The binder covered a largely helical face of an immunity protein from Pseudomonas. On this surface, leucines, isoleucines and aromatic rings lay alongside lysines, histidines and other polar groups, and the 92-residue minibinder met them with its first two helices.

Target sequence: MNIIEQIVKNEPLEEIVTVFALLKPLPHLDMMIRRHNPELVQHGELERTYTKLFEAGILAIGQKGLCIKGPNWKAPKFFLEKRYT

Starting binder sequence: SKEEKDQIINYAVLALISFVENFDELEDAKKEVALIIEMIINVAGPEAKKELKKKFKKYIKELGYDLDDPDKSKGAKPIKFPLKDVLKVFDN

The two are predicted to dock like this:
Amino acid sequence: MNIIEQIVKNEPLEEIVTVFALLKPLPHLDMMIRRHNPELVQHGELERTYTKLFEAGILAIGQKGLCIKGPNWKAPKFFLEKRYT
Amino acid sequence: SKEEKDQIINYAVLALISFVENFDELEDAKKEVALIIEMIINVAGPEAKKELKKKFKKYIKELGYDLDDPDKSKGAKPIKFPLKDVLKVFDN
Repeated sequence: MNIIEQIVKNEPLEEIVTVFALLKPLPHLDMMIRRHNPELVQHGELERTYTKLFEAGILAIGQKGLCIKGPNWKAPKFFLEKRYT
Repeated sequence: SKEEKDQIINYAVLALISFVENFDELEDAKKEVALIIEMIINVAGPEAKKELKKKFKKYIKELGYDLDDPDKSKGAKPIKFPLKDVLKVFDN
């Protein structure tokens, strides 16, 4: 099983977005998630999660509209535990 | 922190593999690599580009991909273009 597939199937959407929004624009992250777990994002959950994380200061908008760490950014559990790395 | 940057680069490698394995066209794969490079520089600084290239190249080989000839790649999803051409994006 592909490691990205494992992450998308096993981890909460908020934690996935906390890490991968820093690495992919929203449309590309949506495609990554839909390929392996479409149920996670089929009802607009990704867009709502982005809004939630921006409002909480976890994510912020940087240059060229690219997502960056917000002042309240914290590594999620799977990241801290090096579960996939 | 350094540990955090190293981990972000590790997740960038995973993101690169995910997209490269799923594209049929070299030019689409190159565009995605360029975007991830831009984002990793923005999050982890310009030195992260060199480290990302190094880790991506190592991971490709560990997965059994051949950089020059996609037909010689073993044990992985089919790749439709030479991965050496994807790696050239890091040289821009």

All structures and binding effects described here were computed, and none was measured. Each variant was built on and compared with the template, meaning the best design up to that point.

The first substitution was glutamine 7 to phenylalanine. In the binder's first helix, the glutamine lay against the target's Phe79, Lys82 and Thr85, hydrogen bonding to Thr85 and the Phe79 backbone. The predicted loss was large, and the variant could not be placed reliably on the target. A phenyl ring cannot replace an amide's hydrogen bonds, and its bulk may also have interfered.

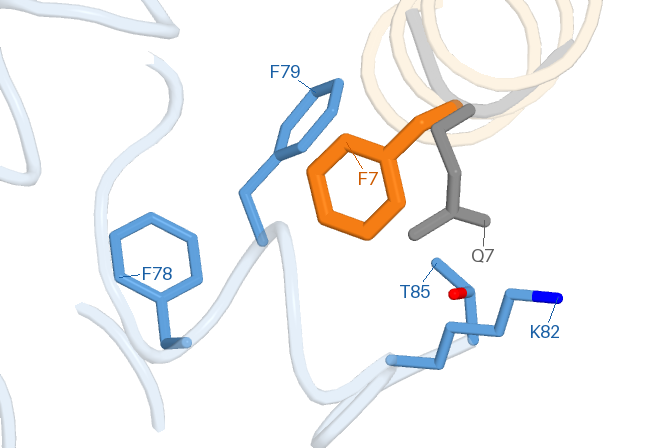
Glutamine 7 to phenylalanine, overlaid on the template's pose, with the old side chain gray, the new one orange and target residues Phe78, Phe79, Lys82 and Thr85 blue. Only one of the repeated predictions is pictured each time, with dashes for its possible hydrogen bonds; some don't hold up in repeat predictions, and the text doesn't count them.

In the second helix, methionine 39 to asparagine replaced a side chain that rested on target residues Leu22 through Pro25 and Leu66. Predicted binding was reduced. Asparagine kept the Leu66 contact and hydrogen bonded to the Leu23 backbone, but this apparently did not repay the lost nonpolar packing. Contacts shifted elsewhere too, and the binder's Glu32 lost its salt bridge to the target's Lys24.

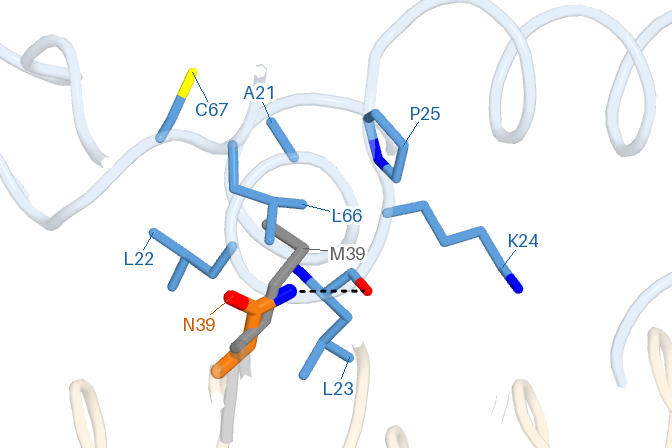
Methionine 39 to asparagine, with target residues Ala21 through Pro25 and Leu66.

Tyrosine 59 to threonine removed a ring in the third helix that only grazed the target's Ile3. Predicted affinity was essentially unchanged. Threonine made no lasting contact, suggesting that this position contributed little.

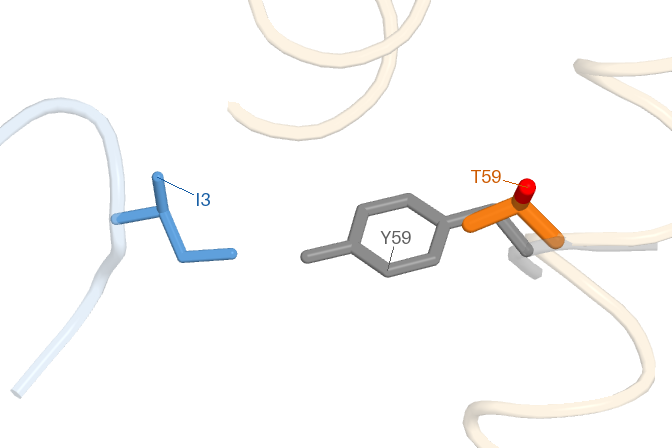
Tyrosine 59 to threonine, near the target's Ile3.

Tyrosine 11 to leucine altered a first-helix residue nestled among the target's Ile7, Val19, Phe20, Phe78, Phe79 and Thr85. The variant scored far below the template and had no dependable binding pose. Leucine is hydrophobic, but it probably lacked the reach and flat face needed to fill this aromatic pocket.

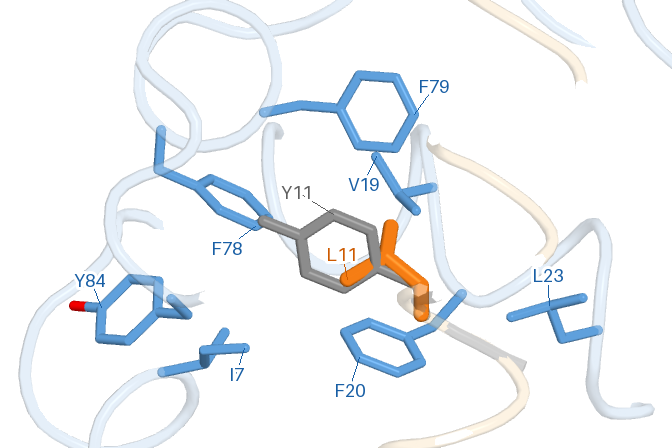
Tyrosine 11 to leucine, among target residues including Ile7, Phe20, Phe78 and Phe79.

Isoleucine 36 to leucine reshaped a second-helix side chain that brushed the target's Leu23 and Lys24. The predicted effect was neutral. Leucine settled against Leu23, and the binder's Leu35 reached the target's Pro25, but the added contacts brought no evident benefit.

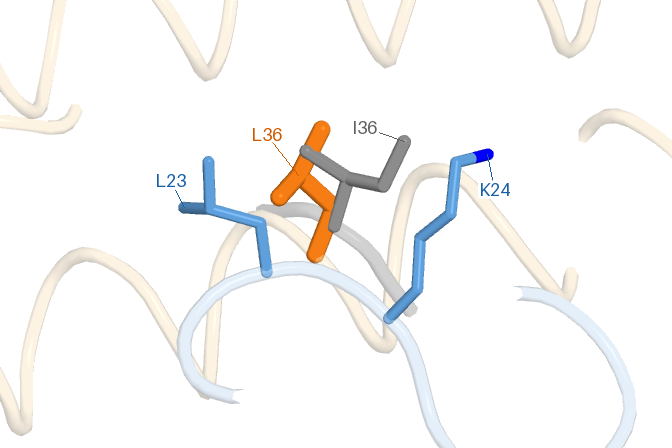
Isoleucine 36 to leucine, beside the target's Leu23 and Lys24.

Alanine 12 to leucine enlarged a first-helix residue that sat against the target's Leu23. Predicted affinity was much lower, and no convincing pose emerged. The likely cause was crowding in a space that suited a methyl group.

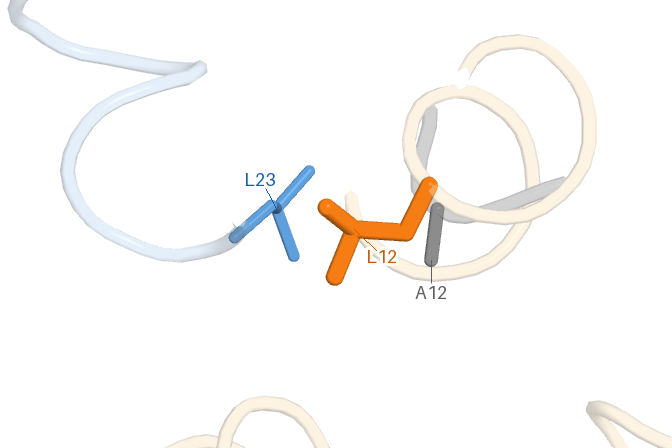
Alanine 12 to leucine, overlaid on the template's pose beside the target's Leu23.

One helical turn away, isoleucine 8 to phenylalanine changed a residue that touched the target's Phe79. This gave a predicted gain, and the variant replaced the starting design as the template. The ring kept that contact and also reached the target's Leu22, Lys69 and Trp73, probably filling room that isoleucine had left empty.

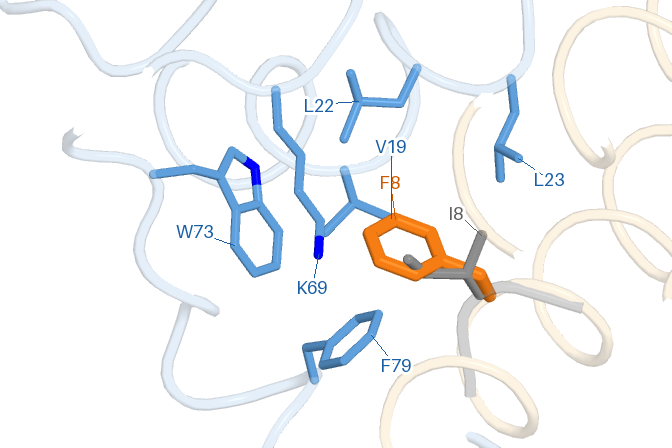
Isoleucine 8 to phenylalanine, with target residues including Leu22, Lys69, Trp73 and Phe79.

Isoleucine 40 to leucine involved a second-helix residue in marginal contact with the target's Leu23. The variant scored about level with the template and was not kept. Leucine made fuller contact with Leu23, but either isomer seemed adequate here.

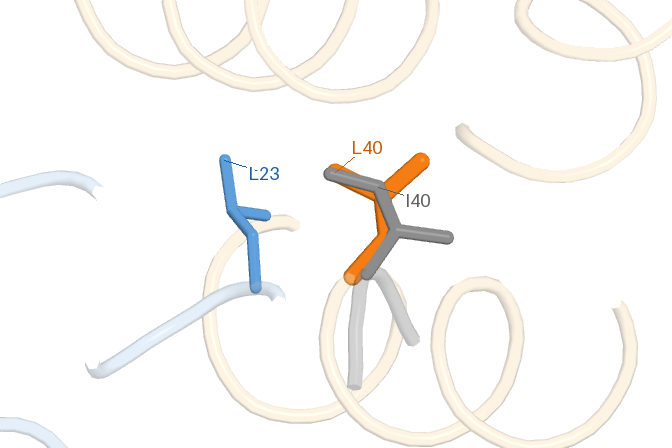
Isoleucine 40 to leucine, next to the target's Leu23.

Methionine 39 to lysine put a charge where the template touched the target's Leu22, Leu23, Lys24 and Leu66. The predicted effect was negative. Lysine hydrogen bonded to the target's Ala21 backbone but left Leu66, and the binder's Glu38 lost its salt bridge to the target's Lys64. As with asparagine, a polar tip seemed a poor trade for methionine on this leucine-rich patch.

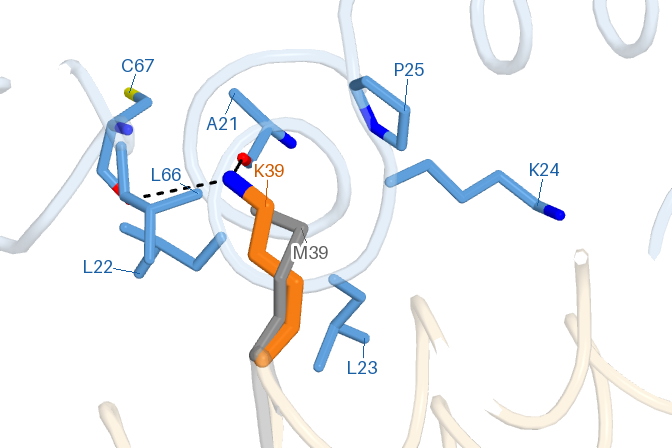
Methionine 39 to lysine, with target residues Ala21 through Pro25 and Leu66.

Glutamate 21 to tyrosine came paired with glutamate 32 to serine. Glu21 skimmed the target's Asn2, while Glu32 formed a salt bridge with its Lys24 and a hydrogen bond with its His28. Predicted binding was about the same, so the template stayed. Serine gave up those bonds, but tyrosine engaged the target's Arg35, and Lys24 found new partners in the binder's Ala15 backbone and Ser18. Gains and losses may have cancelled.

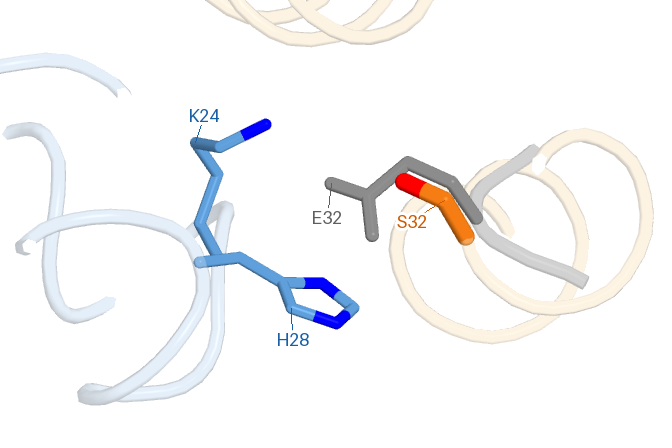
Glutamate 32 to serine, facing the target's Lys24 and His28.

Phenylalanine 19 to threonine exchanged a first-helix ring that, in this template, scarcely reached the target's Lys24. Predicted affinity was higher, and the substitution was carried forward. Both threonine and the binder's Ala15 backbone hydrogen bonded to Lys24. A small hydroxyl-bearing residue plausibly suited the lysine better than an underused ring.

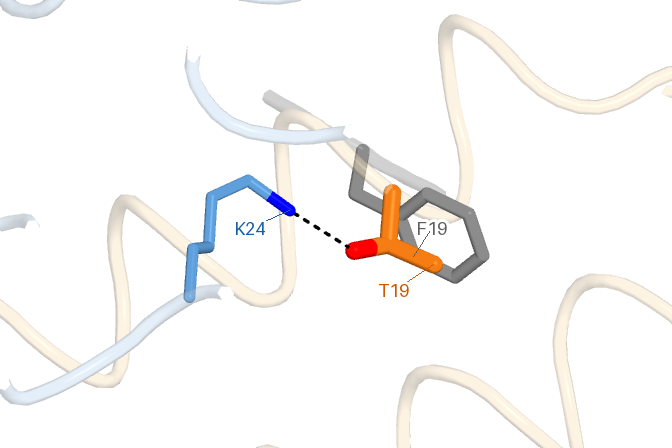
Phenylalanine 19 to threonine, beside the target's Lys24.

Tyrosine 11 to arginine and leucine 14 to isoleucine together changed the occupant of the aromatic pocket and a neighbor lying on the target's Ile3 and Ile4. Predicted binding was sharply reduced, leaving the pose uncertain. Burying a charge in that pocket would be costly, and the earlier leucine variant also pointed to a need for the ring, though the change at position 14 may have contributed.

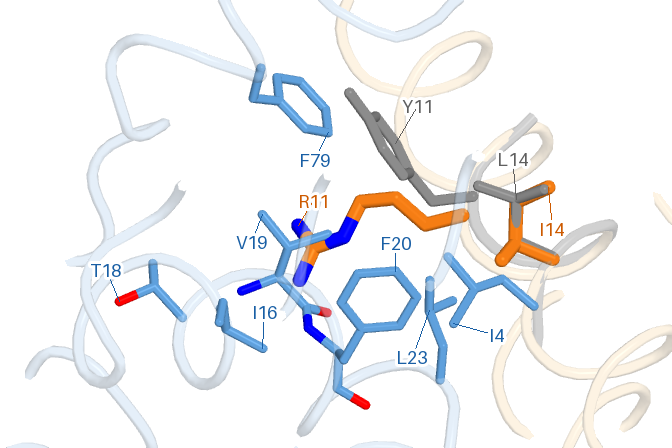
Tyrosine 11 to arginine and leucine 14 to isoleucine, overlaid on the template's pose, with target residues including Ile4, Val19, Phe20 and Phe79.

Another variant combined glutamine 7 to phenylalanine with leucine 14 to glutamate. The glutamine still bonded to the target's Phe79 and Thr85, and the leucine still covered its Ile3 and Ile4. The pair scored far below the template, with no trustworthy pose. Phenylalanine at position 7 had already caused a large predicted loss alone, so any additional cost of the glutamate could not be judged.

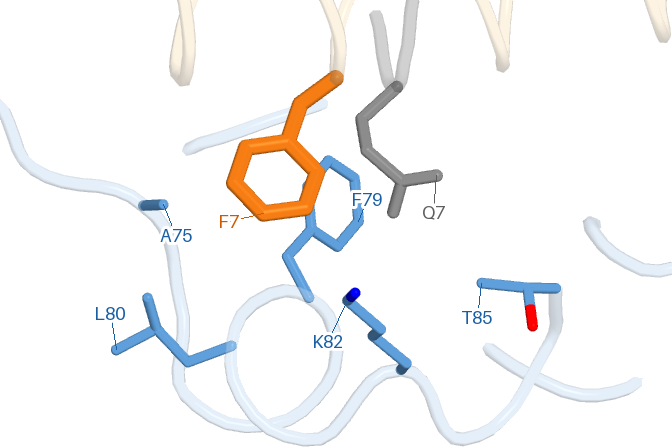
Glutamine 7 to phenylalanine, with target residues including Phe79, Lys82 and Thr85.

Asparagine 10 to histidine modified a first-helix residue leaning on Thr85, at the end of the target chain. Predicted affinity hardly moved, and the template was retained. Histidine kept the contact and added a hydrogen bond to the target's Tyr84 backbone, perhaps worth little in competition with water.

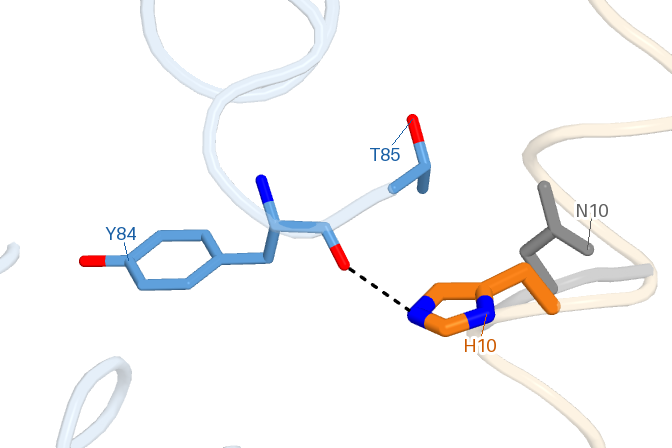
Asparagine 10 to histidine, near the target's Tyr84 and Thr85.

Alanine 15 to leucine and serine 18 to aspartate were made together in the first helix. The alanine touched the target's Lys24 and bonded to it through the backbone, while the serine met the target's Met32. Predicted binding was improved, and this became the template. Leucine spread across the target's Ile4, Phe20, Leu23, Lys24 and Met32, and aspartate hydrogen bonded to its Asn2 and His36. Nonpolar burial, the new polar bonds or both could have outweighed the contacts lost nearby.

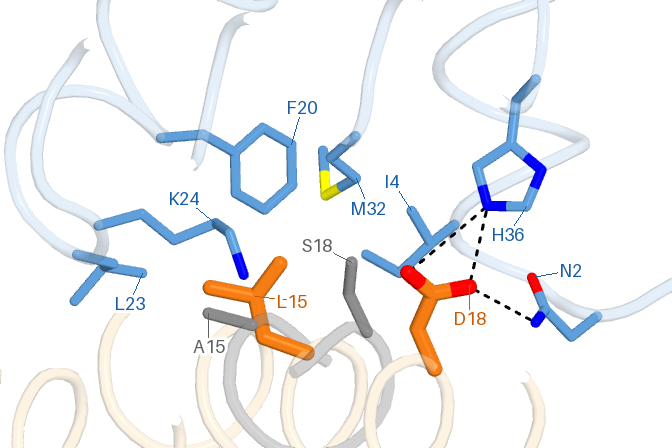
Alanine 15 to leucine and serine 18 to aspartate, with target residues including Asn2, Ile4, Phe20, Met32 and His36.

Glutamate 32 to leucine and glutamate 38 to methionine made two second-helix acids nonpolar. Glu32 paired with the target's Lys24 and His28, while Glu38 formed a salt bridge with its Lys64 and lay on its Leu66. The predicted effect was strongly negative. Neither new side chain held on to the target, so the missing salt bridges were a plausible cause. The blame could not be divided, although Glu32 had been replaced without net cost in an earlier pair.

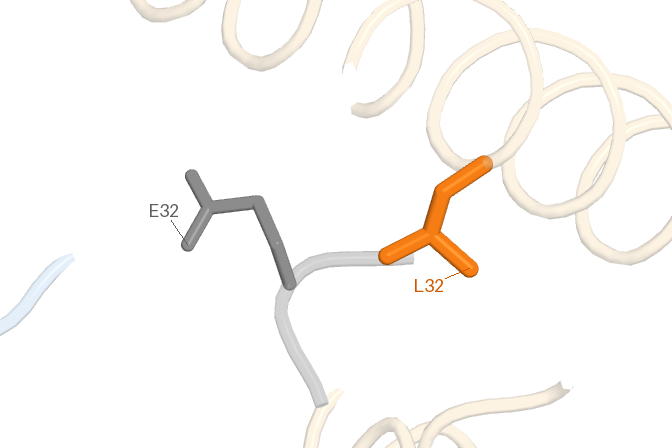
Glutamate 32 to leucine, with the template overlaid on the variant's pose and no target residue near enough to draw.

The best design overall carried isoleucine 8 to phenylalanine, alanine 15 to leucine, serine 18 to aspartate and phenylalanine 19 to threonine. It scored far above the starting design, and its interface was predicted with confidence.

Final binder sequence: SKEEKDQFINYAVLLLIDTVENFDELEDAKKEVALIIEMIINVAGPEAKKELKKKFKKYIKELGYDLDDPDKSKGAKPIKFPLKDVLKVFDN

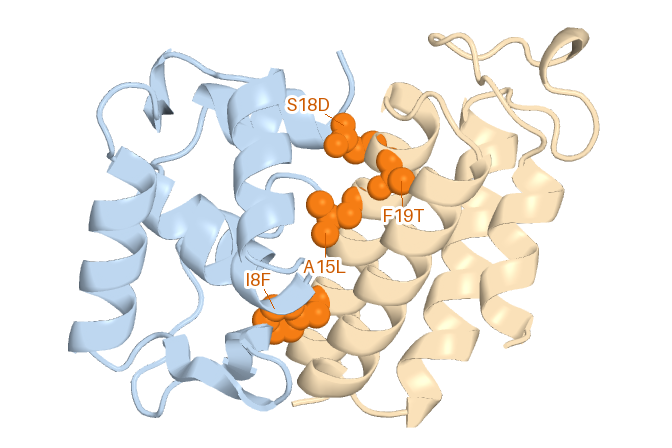
The final complex, with the target pale blue, the binder pale orange and side chains that differ from the start shown as orange spheres.

Against this target, the predictions favored a first helix with hydrogen-bonding glutamine at position 7, aromatic rings at 8 and 11, and a small residue at 12. Farther along, they favored leucine at 15 and aspartate at 18 as a pair, and threonine over phenylalanine at 19, although its bond to the target's Lys24 was not seen in the final complex. On the second helix, they preferred nonpolar methionine at 39 and glutamates at 32 and 38 facing the target's lysines. The changes to avoid, by these predictions, were a phenyl ring at 7, loss of the ring at 11, bulk at 12, polar groups at 39, and making both of those glutamates nonpolar at once.